Biochemist: The target is a chromosome segregation ATPase from Yersinia. Its helices present greasy side chains among lysines and glutamates, so how does a minibinder cover the former while accommodating the charges?

The target sequence: MIDNNPIQSMLDDLQGRYSKLNSDLEKLKDHQKNVELLQNRANFDDKAREVLLRLDAAFPDGFKKEKTKIMSCISQLKIQFKQLETQLENMNTTNNK

The starting binder: SKLKKKILRKLKKAKENADEIEELLGADEDDDDEDAFEEAMEMYEKSRKLMKMIRRLLRKLRNGNGDEDDDDEEEEEEDQ

Predicted structure:
């Protein structure tokens, strides 16, 4: 049996990392949307300013820390894509052309 | 070998989508707005479809060379 199990395992890891990345992106998108809405209203709405203060407390550095994690994950994904590409190029699963 | 080339082509597209996500999020720009994250999520969805196709092609590769009946289905993946 010509075996591509290492490649499938790498693909499974990639899919897992992508799924986590998408979940993190969705969370950041929702938080950024809420912050922008509140920032626009905070100039003349004290309740919006109070909610914004609570969000700032939950994310004291804004979203910079979470963005850095996402960029690191993307860097790892690119490395895994390269490794998978190399494995496929080195793979001779059959002797036919 | 044709299946291997199809898998490599789809892998390269998925890698390019990861590059575009990195560009959309920017390393030193202050474009952390909702639109940038939403565009990055669209690139994720494109890569998800590509990885699903790669899994299918790997299954065909394990079974030997089958027909090439899915090489015309990706013309709509034109990125623009």
């Amino acid at each position: 049996m010509i075996d591509n199990n290492p490649i499938q395992s790498m693909l499974d890891d990639l899919q897992g990392r992508y799924s986590k990345l998408n979940s993190d992106l969705e969370k950041l998108k929702d938080h950024q949307k809420n912050v922008e809405l509140l920032q626009n209203r905070a100039n003349f709405d004290d309740k919006a300013r109070e909610v914004l203060l609570r969000l700032d407390a939950a994310f004291p550095d804004g979203f910079k820390k979470e963005k850095t994690k996402i960029m690191s994950c993307i860097s790892q994904l690119k490395i895994q894509f390269k490794q998978l590409e190399t494995q496929l190029e080195n793979m001779n699963t059959t002797n036919n052309k | 070998s044709k299946l291997k080339k199809k898998i490599l082509r789809k892998l390269k597209k998925a890698k390019e989508n990861a590059d575009e996500i990195e560009e959309l999020l920017g390393a030193d720009e202050d474009d952390d707005d909702e639109d940038a994250f939403e565009e990055a999520m669209e690139m994720y969805e494109k890569s998800r479809k590509l990885m699903k196709m790669i899994r299918r092609l790997l299954r065909k590769l394990r079974n030997g060379n089958g027909d090439e009946d899915d090489d015309d289905e990706e013309e709509e993946e034109e990125d623009q």

Structural biologist: It lays two helices and their connecting loop along that surface. Every structure and binding effect here is computed, not measured.

Biochemist: Does the binder variant Leu11→Val + Glu34→Asp + Leu61→Ala bind less or more avidly than the start?

Structural biologist: Less avidly, by prediction. Leu11 lies against target Phe81, Leu84 and Glu85, Glu34 against target Lys29 and Lys33, and Leu61 against target Met91. With all three shortened, the binder cannot be placed reliably, and no single substitution can be blamed.

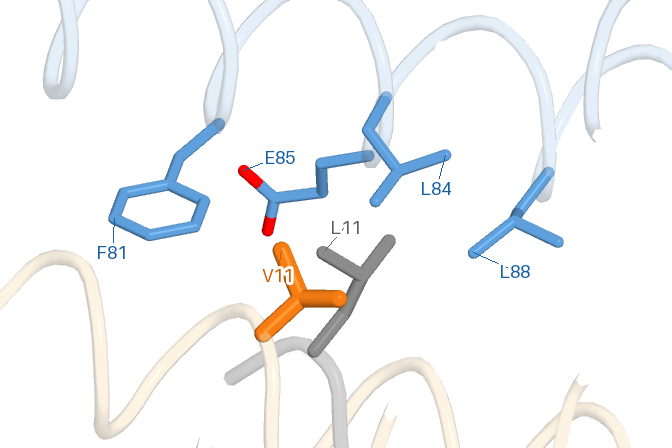
Leu11→Val near target Phe81, Leu84, Glu85 and Leu88, with the old side chain gray, the new orange and target residues blue. Dashes in these pictures mark polar contacts in a single prediction; the discussion ignores those that don't recur across predictions.

Biochemist: Would you expect Ala14→Gly to destabilise the complex?

Structural biologist: Yes, it is likely destabilised. Ala14 touches target Phe81, and with glycine the docking becomes uncertain. Losing the methyl may cost both packing and helix stability.

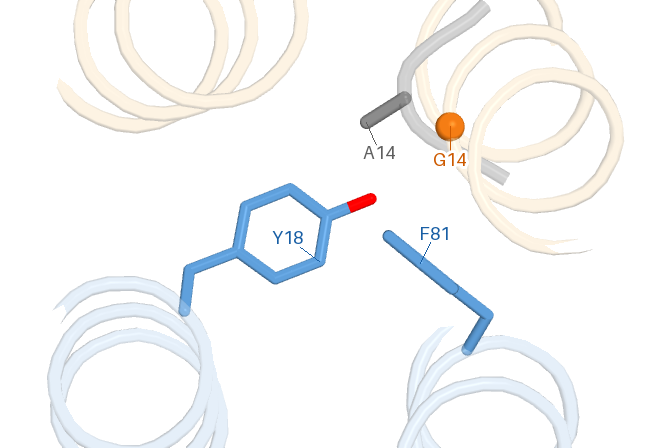
Ala14→Gly near target Tyr18 and Phe81.

Biochemist: Is Asp32→Ile predicted to be an improvement?

Structural biologist: Yes, a large one, and it becomes the running best. This loop residue gives up its salt bridge to target Lys67 but still rests against it, keeps its backbone hydrogen bond to target Gln32, and adds target Phe63. A branched hydrocarbon plausibly suits that ring and the lysine's carbon stem.

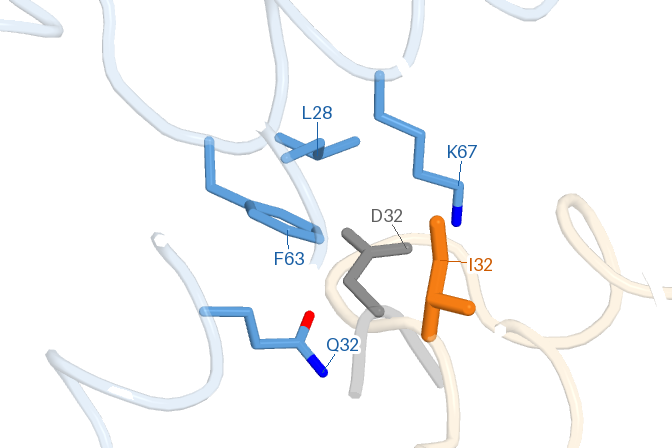
Asp32→Ile near target Leu28, Gln32, Phe63 and Lys67.

Biochemist: I only have budget for improvements. Does Leu8→Trp + Lys12→Glu + Phe37→Leu qualify?

Structural biologist: It doesn't; predicted binding drops sharply. Binder positions 8 and 37 keep their partners, but position 12 loses a salt bridge to target Glu85, and binder Ile32 leaves target Phe63. The charge reversal may hurt, though this step doesn't isolate it.

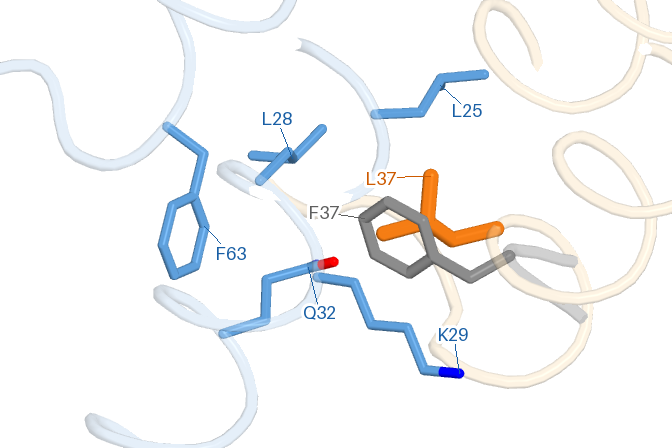
Phe37→Leu near target Leu25, Leu28, Lys29, Gln32 and Phe63.

Biochemist: Say what Ile7→Leu + Leu8→Tyr does to the interaction.

Structural biologist: It greatly loosens the modelled interaction. Binder position 7 still meets target Leu88, but Tyr8 loses that leucine and touches only target Glu85 and Glu89. Binder Leu11 also parts from target Phe81, suggesting disturbed packing along the first helix.

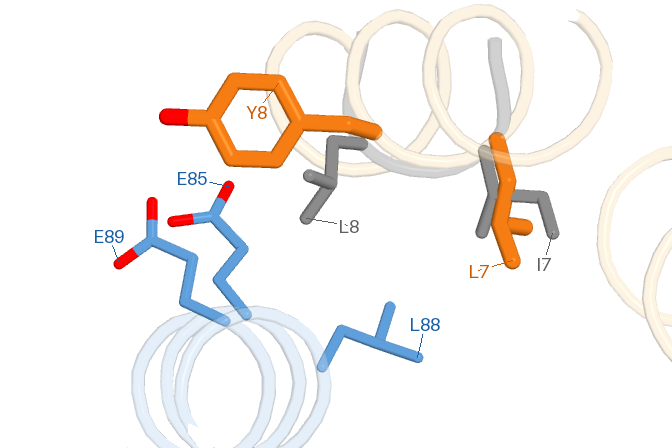
Ile7→Leu + Leu8→Tyr near target Glu85, Leu88 and Glu89.

Biochemist: What is the net effect of Leu8→Tyr + Glu22→Met + Arg55→His?

Structural biologist: A large predicted loss, and the binder shifts. Met22 retains target Met71 and Ile74 but cannot form glutamate's salt bridge to target Lys78. His55 lacks arginine's hydrogen bond to target Gln15, and Tyr8 loses target Glu85. Any of these could contribute.

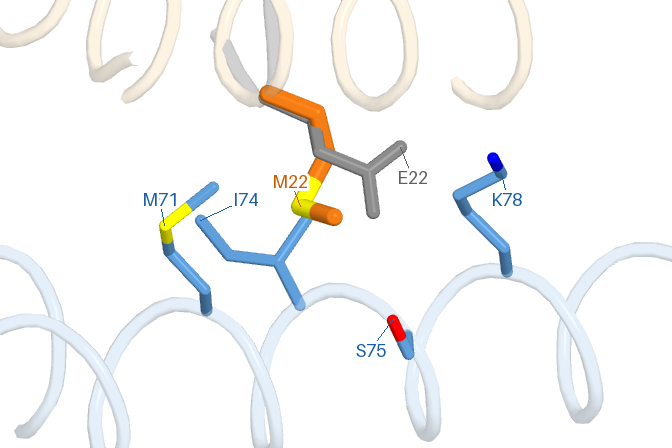
Glu22→Met near target Met71, Ile74, Ser75 and Lys78.

Biochemist: Does Ala14→Trp + Asp31→Leu + Arg55→Asn bind less or more avidly than the running best?

Structural biologist: Far less avidly, in the prediction. Trp14 adds target Leu14 and Tyr18 to Phe81, and Leu31 settles against target Gln32 and Phe63. However, Asn55 only grazes target Leu11 and Gln15, which arginine engages, and binder Ile32 loses target Phe63. The added packing apparently doesn't compensate.

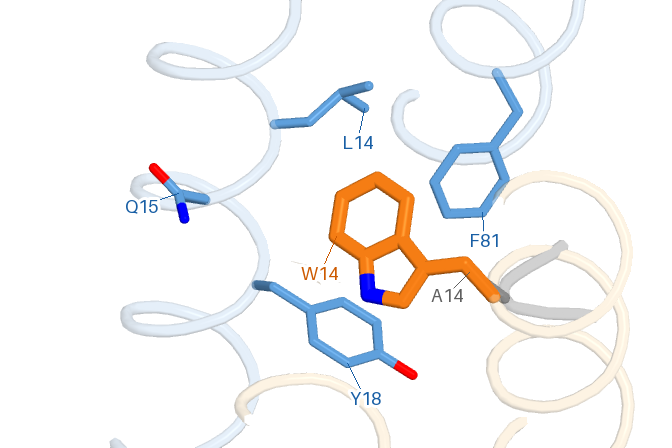
Ala14→Trp near target Leu14, Gln15, Tyr18 and Phe81.

Biochemist: Would you expect Glu34→Leu + Ile54→Tyr to destabilise the complex?

Structural biologist: Yes, I expect severe destabilisation. Glu34 pairs with target Lys33 and Ile54 sits on target Leu11, whereas the variant has no trustworthy placement. A lost charge pair or crowding by tyrosine could be responsible.

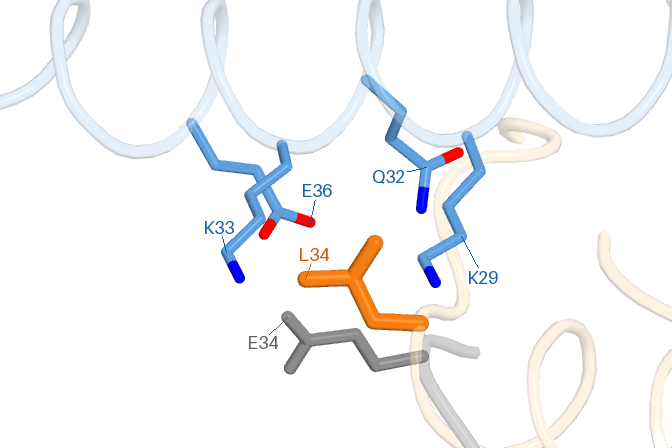
Glu34→Leu, laid onto the earlier design's pose, near target Lys29, Gln32, Lys33 and Glu36.

Biochemist: Is Ile21→Val + Ser47→Ala + Leu61→Val predicted to improve on the running best?

Structural biologist: No, it is a long step backward, with no dependable docking. Alanine cannot make Ser47's hydrogen bond to target Tyr18, but Ile21 and Leu61 have little contact to lose, so the contacts hardly explain so large a drop.

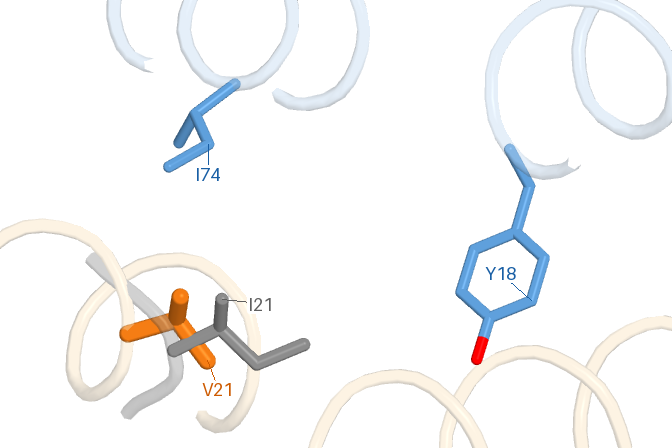
Ile21→Val near target Tyr18 and Ile74.

Biochemist: Does Glu34→Leu alone qualify for my budget?

Structural biologist: It doesn't; computed binding goes down. Leucine exchanges the salt bridge to target Lys33 for contact with target Gln32 and Glu36, a polar patch that probably offers a hydrocarbon little.

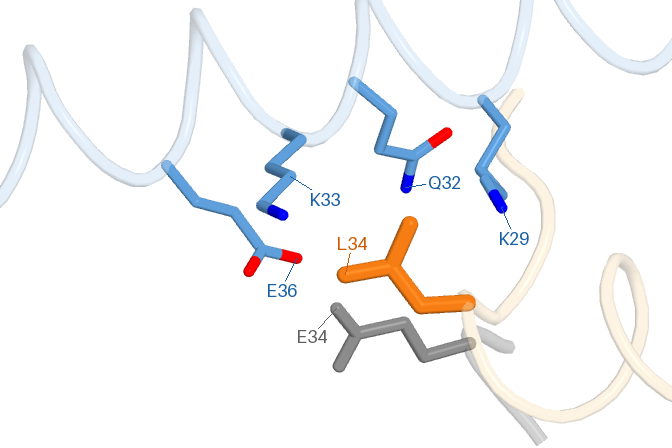
Glu34→Leu near target Lys29, Gln32, Lys33 and Glu36.

Biochemist: What does Arg62→Glu do to the interaction?

Structural biologist: Nothing notable; the predicted interaction holds, and arginine stays. It touches target Asn4, while glutamate finds no lasting partner, so that contact seems dispensable.

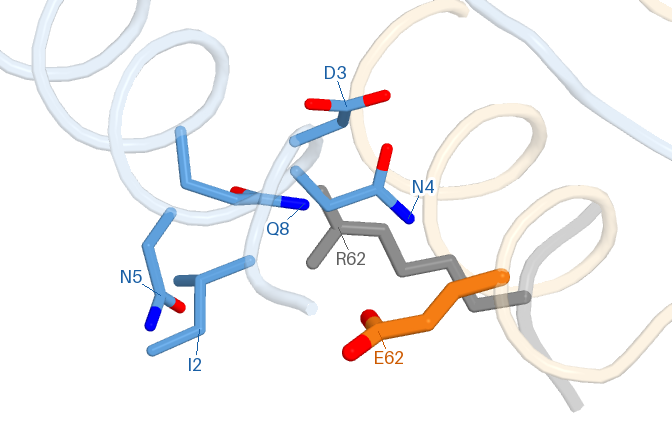
Arg62→Glu near target Ile2, Asp3, Asn4, Asn5 and Gln8.

Biochemist: What is the net effect of Phe37→Tyr + Tyr44→Ile?

Structural biologist: A predicted gain, and both join the running best. Tyr37 keeps target Leu25, Leu28 and Lys29 and adds a hydrogen bond to target Gln32. Ile44 trades target Ser19 for Leu21, while binder Arg48 now engages target Tyr18 and Ser19. Either substitution may help, even though binder Ser47 loses its hydrogen bond to target Tyr18.

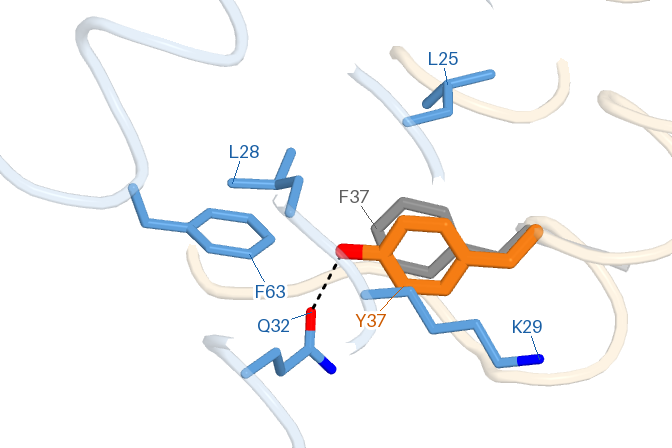
Phe37→Tyr near target Leu25, Leu28, Lys29, Gln32 and Phe63.

Biochemist: Does Ser1→Gly + Lys52→Arg bind less or more avidly?

Structural biologist: About equally, as modelled, so neither is kept. Glycine loses a glancing contact with target Thr93, and either residue at binder position 52 merely brushes target Gln15.

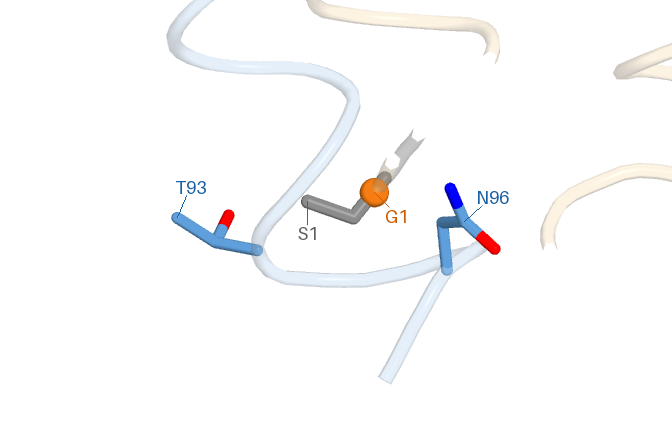
Ser1→Gly near target Thr93 and Asn96.

Biochemist: Would you expect Ile44→Thr + Leu61→Tyr to destabilise the complex?

Structural biologist: No, expected stability is about the same, and the running best stands. Threonine, branched like isoleucine, keeps target Tyr18, Leu21 and Asn22. Tyr61 retains target Met91 while losing Thr93.

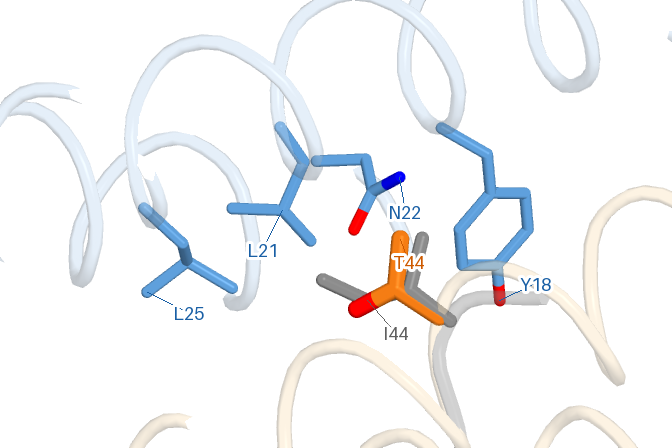
Ile44→Thr near target Tyr18, Leu21, Asn22 and Leu25.

Biochemist: Is Glu29→Asp a predicted improvement?

Structural biologist: No, roughly equal, and it isn't adopted. Glutamate only skims target Phe63 and Lys67. Aspartate has no steady partner, though the backbone of binder Asp30 gains a hydrogen bond to that lysine.

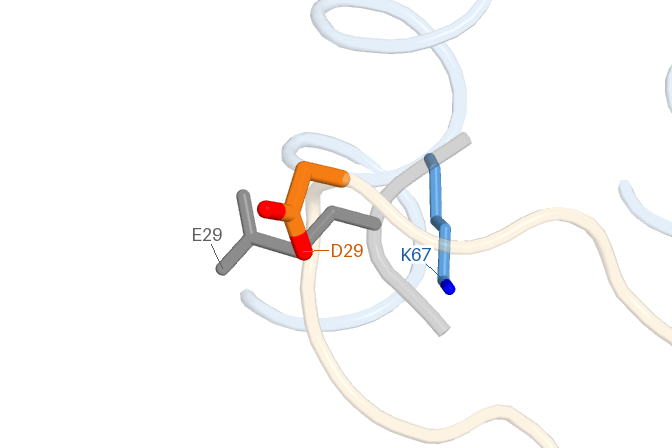
Glu29→Asp near target Lys67.

Biochemist: Does Asp28→Gly + Tyr37→Phe + Ser47→Thr earn a place in my budget?

Structural biologist: It does; predicted binding goes up, and all three are kept. Gly28 preserves the backbone hydrogen bond to target Lys67, Phe37 keeps its packing without the hydrogen bond to target Gln32, and Thr47 stays on target Tyr18. Binder Met51 gains target Leu11, and binder Leu58 a backbone hydrogen bond to target Asn4, although binder Ile32 leaves target Phe63. The second helix may seat better, but no substitution earns sole credit.

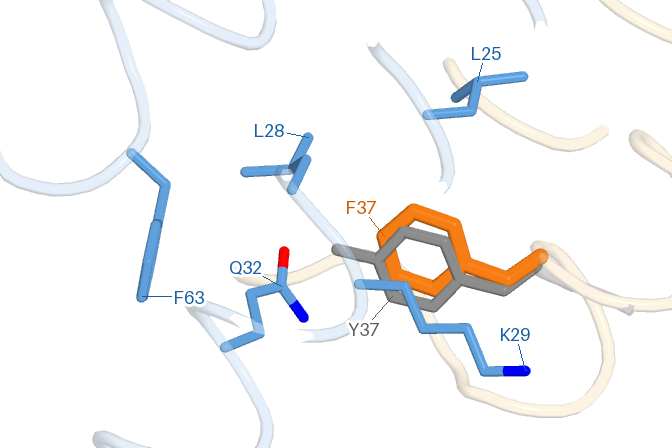
Tyr37→Phe near target Leu25, Leu28, Lys29, Gln32 and Phe63.

Biochemist: Which design is best overall?

Structural biologist: The one carrying Asp28→Gly + Asp32→Ile + Tyr44→Ile + Ser47→Thr, with position 37 back at phenylalanine. It has a confidently modelled interface and is predicted to bind far better than the start.

Its sequence: SKLKKKILRKLKKAKENADEIEELLGAGEDDIDEDAFEEAMEMIEKTRKLMKMIRRLLRKLRNGNGDEDDDDEEEEEEDQ

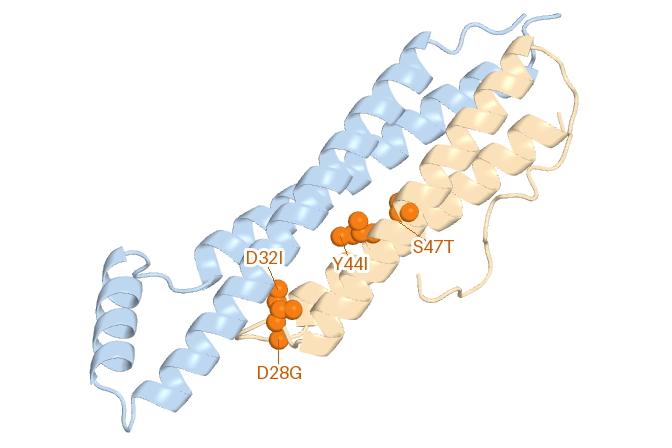
The final complex, with the target pale blue, the binder pale orange and side chains that differ from the start as orange spheres.

Biochemist: So what does this target want from a binder?

Structural biologist: The predictions favor a hydrophobic strip edged with complementary charges. On the first helix, aliphatic Ile7, Leu8, Leu11 and Ala14 cover target Leu88, Leu84 and Phe81, while binder Asp19 and Glu22 pair with target Lys78. In the loop, isoleucine at 32 gives the only gain traced to one substitution, and the backbone bonds to target Gln32 and Lys67.

On the second helix, they favor an aromatic ring at 37 against target Leu25 and Leu28, compact branched residues at 44 and 47 around target Tyr18, and Met51 and Ile54 against target Leu11. Binder Arg55 pairs with target Asp12.

They disfavor glycine at binder position 14 and leucine at 34. Large aromatics at 8, 14 or 54, and removing or reversing the charges at 12, 22 or 55, also look risky, though that evidence comes only from combined substitutions.